# A nanobody against UPF0235 protein FD142_1289

The starting design is a 114-residue nanobody that has no well-defined position on its target, the bacterial UPF0235 protein FD142_1289. All structures here are models, and every effect on binding is computed from them rather than measured.

Target sequence: MIATETGSNWLRPLADGVEIILHIQPGACRTEIVGPRGDALKVRVAARAVDGAANEALLDFLAQCLGLRRRAVRILRGELSRHKAIWAAIGPDVAIRRLMGTT

Starting nanobody: QVQLQESGGGLVQAGGSLRLSCAASGSTISGYAAGWYRQAPGKQREFVAISKGELKIYAGSVKGRFTISRDNAKNTVYLQMNSLEPEDTAVYYCNVATKNTTYWGQGTQVTVSA

Predicted structure:
Amino acid sequence: MIATETGSNWLRPLADGVEIILHIQPGACRTEIVGPRGDALKVRVAARAVDGAANEALLDFLAQCLGLRRRAVRILRGELSRHKAIWAAIGPDVAIRRLMGTT
Amino acid sequence: QVQLQESGGGLVQAGGSLRLSCAASGSTISGYAAGWYRQAPGKQREFVAISKGELKIYAGSVKGRFTISRDNAKNTVYLQMNSLEPEDTAVYYCNVATKNTTYWGQGTQVTVSA
């Protein structure tokens, strides 16, 4: 897939899904989406560090939030960083509904 | 229950402009994500633009040329399409993503001649 198109926001549409830019805050009491912060979606994670176990917990959490199977969510960039790019196999409309809630 | 009615499509020469409207009834849509998709003959439906609150996201192929907007008093979503190209020819659908489901309009045809 060619990813030559960019949005200025935390959610970028792709041909086969979306790219979600996250800012991870480790060491929280529980994993939760905080909300948009600048060009990223801030997520608190109940793990002490940004490592493999924390990544698995994050991806499980996102898959559940998005209503996706675990294999439909993966890290594209930033596996050992607080700033991660996540791919998810859904449309932008569903991603926004699930990650930002509805009224 | 939300009903969506698109309008504003038509035939336009390349370089021209159109404004699409999507009037919603049955429920207020101001709190929901609302957007536009399009489908050209023989192709899969593709994302064009979506808006929720202050957030606006565009497909790369239309960024800088198309602008999504809303008029909450009229419960309506718009797509301003400038600098149209023949490749923009498609049926344009609006949608609204509520808590439980996504509602779609029936579509409006946009045809851009060379």

Residues are numbered sequentially along each chain, not by an antibody scheme. Swaps are always in the nanobody, and each mutant is built on, and compared with, the best design so far.

## Across the three CDRs

We begin with A33L/I57V, in CDR1 and CDR2, where neither old residue has a contact we can trust. Predicted affinity is higher, and both swaps are kept. The nanobody now settles with L33 against target R97 and V57 on the strand residues L11 and P13. Leucine's extra reach and valine's compactness could each help, but we cannot divide the credit.

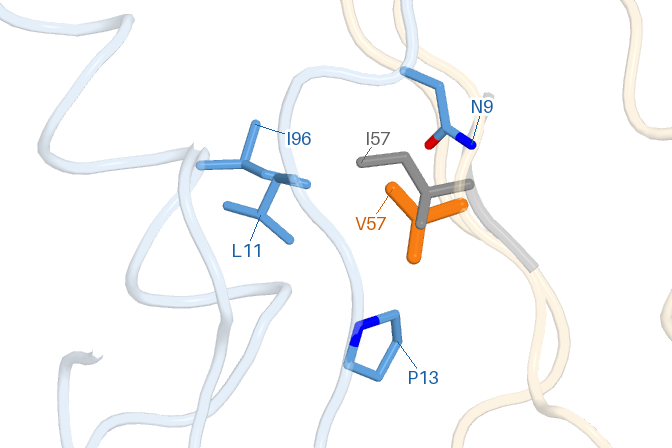
I57V near target N9, L11, P13 and I96, with the old side chain gray, the new one orange and target residues blue. Each close-up shows one of several predicted models, with close polar atoms joined by dashes; the text follows the consensus of the predictions, so the two can differ.

E54L replaces a CDR2 glutamate that only grazes target E5 and S8. The prediction is essentially unchanged, so E54 stays. L54 makes a backbone-to-backbone hydrogen bond with target S8, which needs no particular side chain.

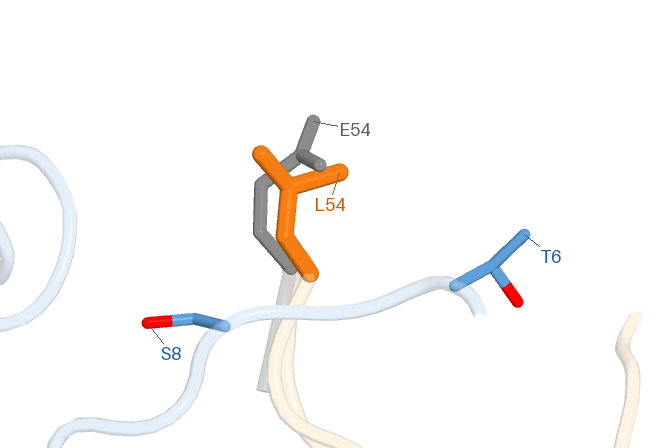
E54L beside target T6 and S8.

In CDR3, T102Q lengthens a residue that just brushes target R97. This mutant comes out ahead in the prediction and is carried forward. Q102 still hardly meets R97, but nanobody K99 now lies against target G101, so the benefit may come indirectly, through the way the loop sits.

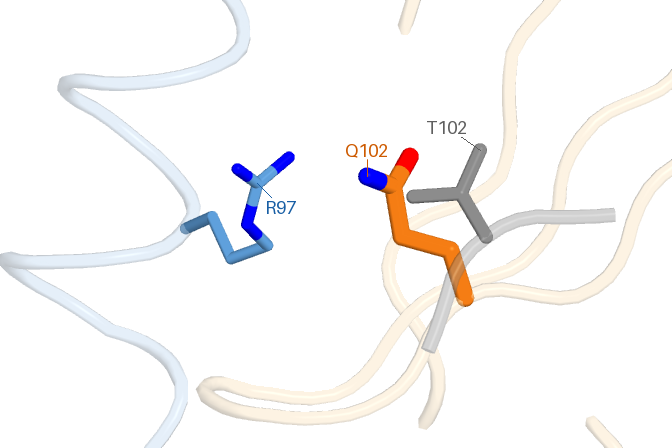
T102Q beside target R97.

## CDR2 and the neighboring CDR1

L55P changes a leucine that rests on target N9, W10 and I96. It ranks worse. The pose shifts, P55 lies on target S8 and W10, and nanobody I50 loses target I96. New contacts from nanobody F47, K52 and K99 do not compensate, probably because both hydrophobic contacts with I96 are gone.

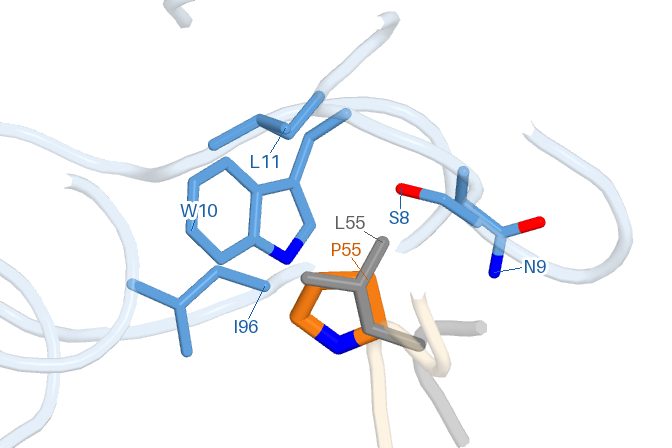
L55P among target S8, N9, W10, L11 and I96.

I50T/K52R alters two CDR2 residues facing the target helix: I50 covers D93 and I96, and K52 leans on M100. Predicted affinity is far lower, and no reliable pose remains. A smaller, polar residue over I96 is a plausible cause, though the bulkier arginine may contribute.

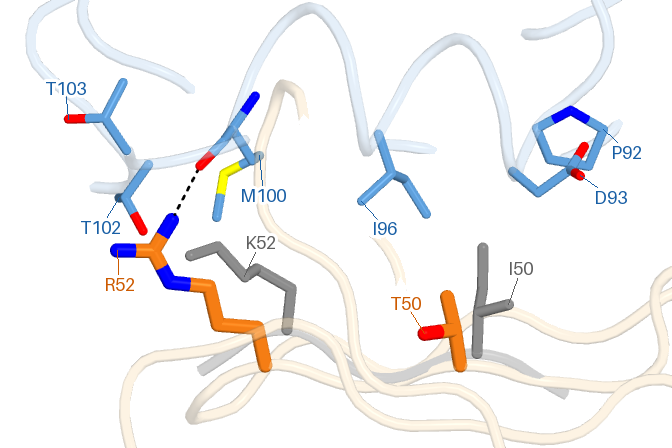
I50T/K52R with target P92, D93, I96, M100, T102 and T103.

G31S/L55I pairs a CDR1 glycine that skims target T103 with the leucine on target N9, W10 and I96. The pair comes out behind in the prediction. S31 grazes target T102, I55 meets target S8, W10, P36 and M100, and nanobody K99 gains target T103. Like proline, isoleucine misses N9 and I96, which suggests leucine's shape matters, although the serine could share the blame.

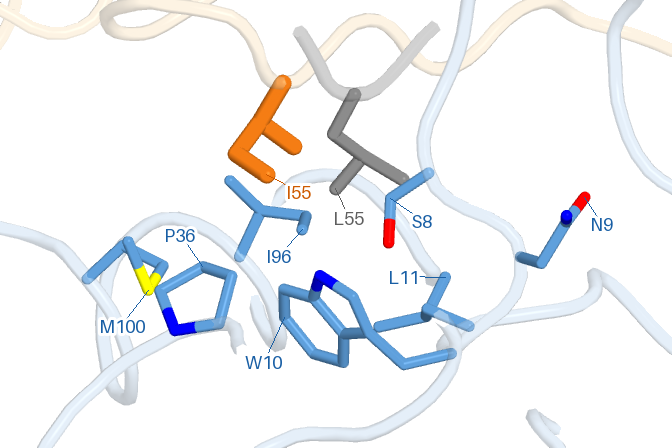
L55I near target S8, N9, W10, P36, I96 and M100.

L33P replaces the CDR1 leucine that by now covers both I96 and R97 of the target. It is predicted to destabilize the complex severely, leaving no settled pose. Proline lacks leucine's reach and a backbone NH, so it may disturb both the contact and the nanobody's own structure.

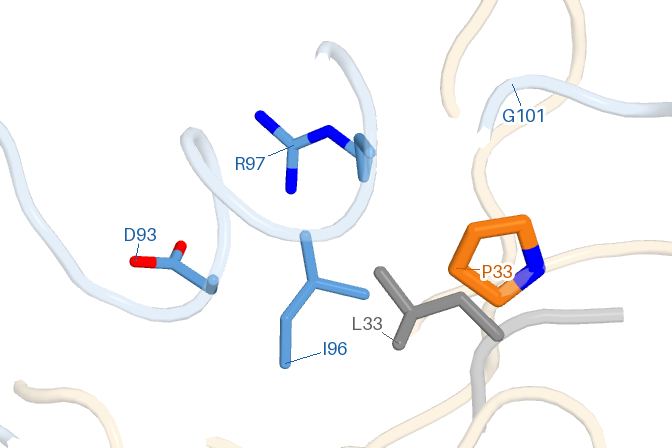
L33P facing target D93, I96, R97 and G101.

## CDR3 and the end of the target chain

K99D reverses the charge of a residue that lies against target G101 and shares a backbone hydrogen bond with it. The mutant ranks far worse. D99 hydrogen-bonds to target T102 instead, while nanobody Y32 picks up target T103 and K52 picks up I96. Lysine's long aliphatic stem probably suits this tail better, and an acid may be unwelcome near the terminal carboxylate.

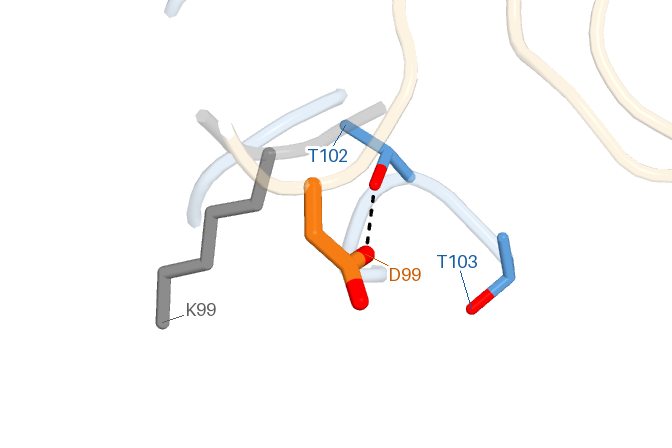
K99D near target T102 and T103, with the old nanobody laid onto the new pose.

Q102D puts an acid in place of the glutamine that lightly touches target R97. Predicted affinity is lower. D102 does form a salt bridge with R97, and nanobody K56 gains a backbone hydrogen bond to target N9, but the pose moves and K99 comes off target G101. The ion pair seems not to repay that rearrangement.

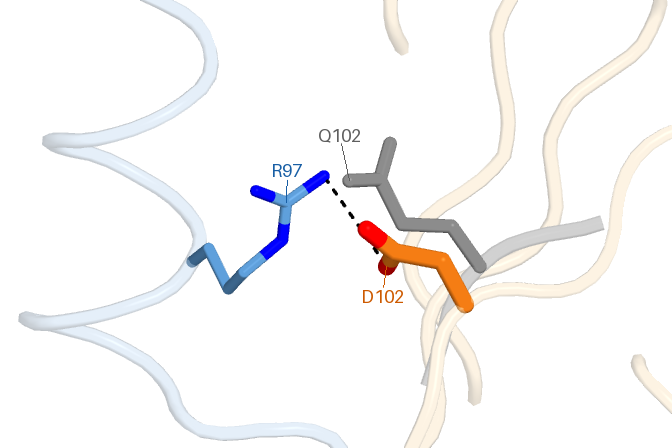
Q102D beside target R97.

## The hydrophobic patch and its rim

I50N changes only the isoleucine lying on target D93 and I96. It falls far behind in the prediction, with no dependable pose. Asparagine is similar in size but polar, so position 50 probably needs a nonpolar surface against I96. That also fits the earlier threonine mutant.

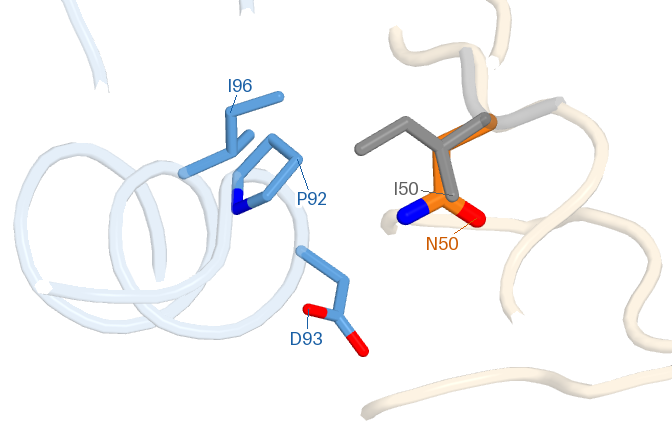
I50N laid onto the earlier design's pose, with target P92, D93 and I96.

G31E/V57S changes the glycine near target T103 and the valine seated on target L11, P13 and I96. This mutant ranks far worse, and the model cannot place it with confidence. Serine would leave that hydrophobic patch poorly covered, but the glutamate could also be responsible.

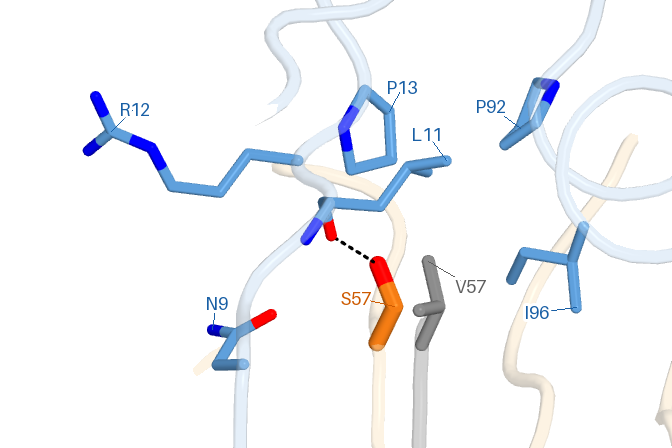
V57S near target N9, L11, R12, P13, P92 and I96.

Y58W enlarges a CDR2 aromatic that only brushes target P13. The swap is predicted to destabilize the complex. W58 skims target E5, T6 and P13 without settling on any, and nanobody L55 loses target N9. The larger ring may nudge the loop while burying little.

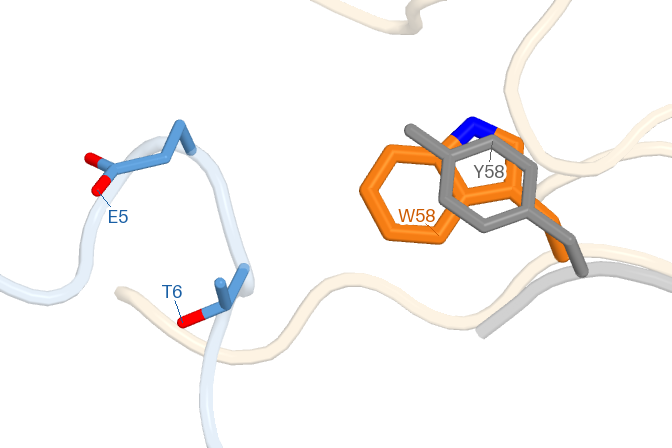
Y58W beside target E5 and T6.

## Around target R97

L33E/T98S replaces the leucine on target I96 and R97, along with a CDR3 threonine in slight contact with target R97 and G101. Predicted affinity drops sharply, and the pose becomes uncertain. Glutamate might seem a match for R97, but it would also put a charge against I96 and near target D93. The serine's share is unknown.

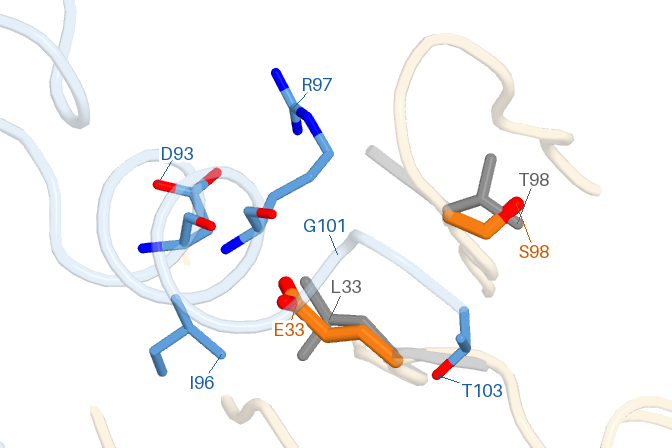
L33E/T98S laid onto the earlier design's pose, with target D93, I96, R97, G101 and T103.

A97I/Q102E changes two CDR3 residues that each graze target R97. It comes out far behind in the prediction. I97 presses on the arginine and E102 forms a salt bridge with it, but the pose shifts. Although nanobody F47 gains target D93, I50 loses I96, L55 loses N9 and K99 loses G101. As with aspartate, pairing with R97 may pull the nanobody off better contacts, and the added bulk of I97 could do the same.

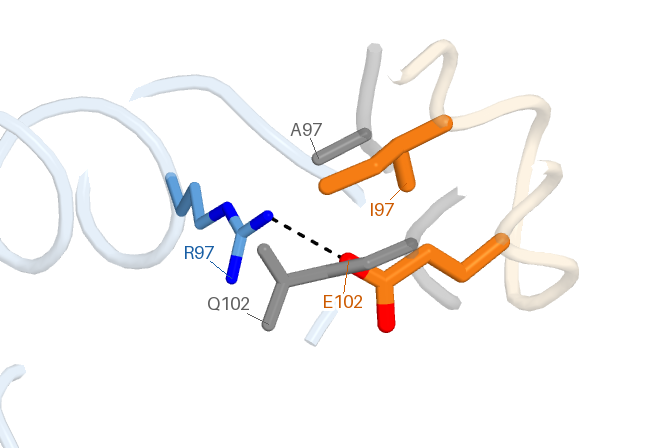
A97I/Q102E around target R97.

T98Q tests the threonine near target R97 and G101 on its own. It ranks worse. Q98 finds no lasting contact, while nanobody L55 slips off target N9 and K99 off G101. Threonine may help hold CDR3 in shape, which would matter more than its faint direct contacts.

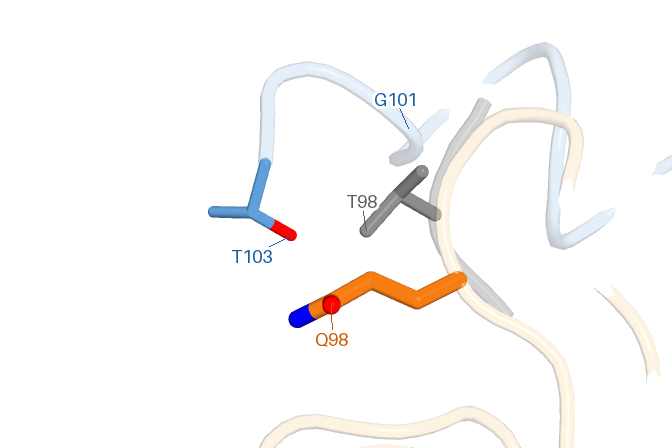
T98Q near target G101 and T103.

## CDR1 and the target helix

G31V gives a branched side chain to the glycine that skims target T103. Predicted affinity is much lower, and no clear pose survives. So slight a contact does not explain this. The loop may need a backbone conformation that β-branched residues adopt poorly.

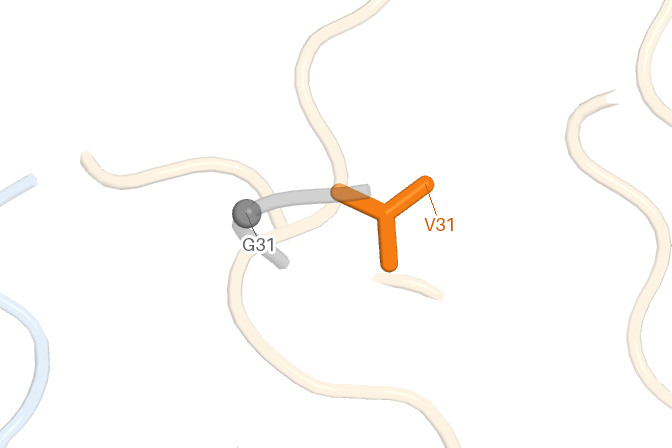
G31V laid onto the earlier design's pose, with no target residue close enough to draw.

G31N/K52A changes that same glycine and the lysine resting on target M100. The pair is predicted to stabilize the complex greatly and becomes the best design so far. N31 only brushes target T102, and A52 only brushes I96. The gains lie elsewhere: nanobody F47 settles on target D93, K99 on T103 and Q102 on R97. Trimming the lysine may let the surfaces close, and asparagine tolerates glycine-like backbone angles better than valine, glutamate or serine. Neither swap is tested alone.

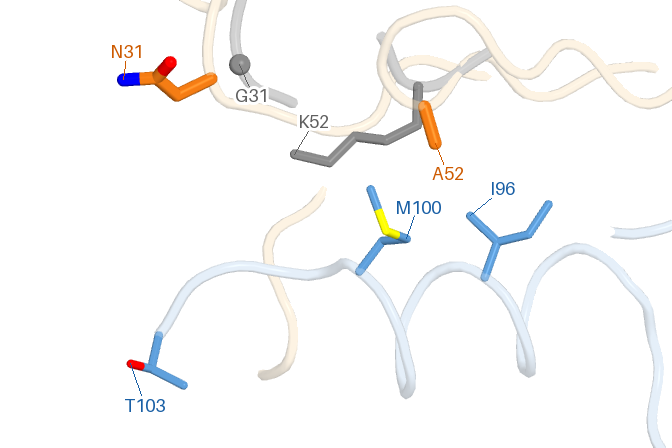
G31N/K52A with target I96, M100 and T103.

L33T shortens the leucine on target I96 and R97. The mutant ranks worse. T33 makes no steady contact, and although framework Y37 gains a hydrogen bond to target R97, nanobody Q102 loses that arginine and K99 loses both T103 and its backbone bond to target T102. Leucine appears to cover the helix and support CDR3 as well.

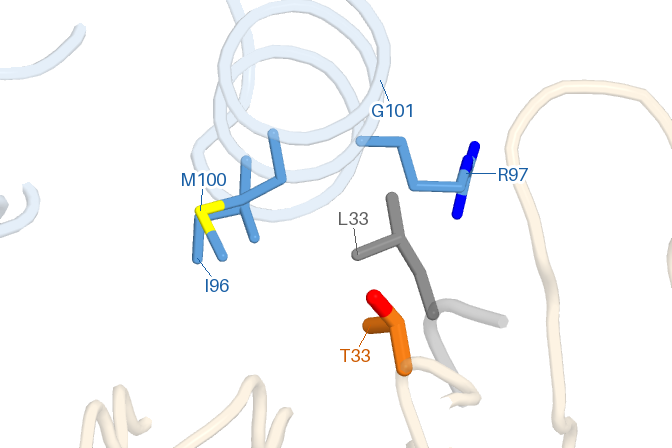
L33T facing target I96, R97, M100 and G101.

## The assembled interface

The best design overall carries G31N/A33L/K52A/I57V/T102Q. It ranks far better than the start, and its modeled interface is well defined.

Final nanobody: QVQLQESGGGLVQAGGSLRLSCAASGSTISNYLAGWYRQAPGKQREFVAISAGELKVYAGSVKGRFTISRDNAKNTVYLQMNSLEPEDTAVYYCNVATKNTQYWGQGTQVTVSA

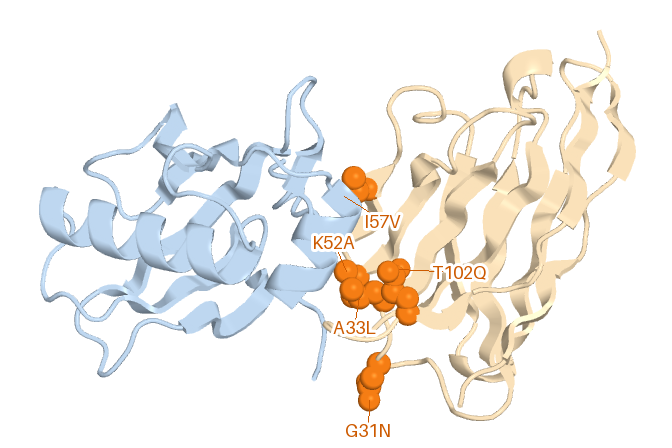
The whole final complex, with the target pale blue, the nanobody pale orange and side chains that differ from the start as orange spheres.

The predictions favor a hydrophobic cover over target I96, supplied by nanobody L33, I50, L55 and V57. Leucine suits position 33, where it also lies on R97, and position 55, where it reaches N9 and W10. Isoleucine at 50 spans D93 and I96, and valine at 57 extends the cover to L11, P13 and P92. Two framework aromatics hold the start of the helix: F47 rests on P92 and D93, and Y37 lies against D93 and hydrogen-bonds to it.

At the other end, the models favor lysine at 99, lying along target G101 and T103 with a backbone bond to T102, and neutral glutamine at 102 against R97. They also favor threonine at 98 and, as a pair, asparagine at 31 with a small alanine at 52.

They argue against polar residues in the hydrophobic cover, proline at 33 or 55, valine at 31, tryptophan at 58 and aspartate at 99. Acids at 102 are also best avoided, since here the salt bridge to R97 comes with a shifted pose and lower predicted affinity.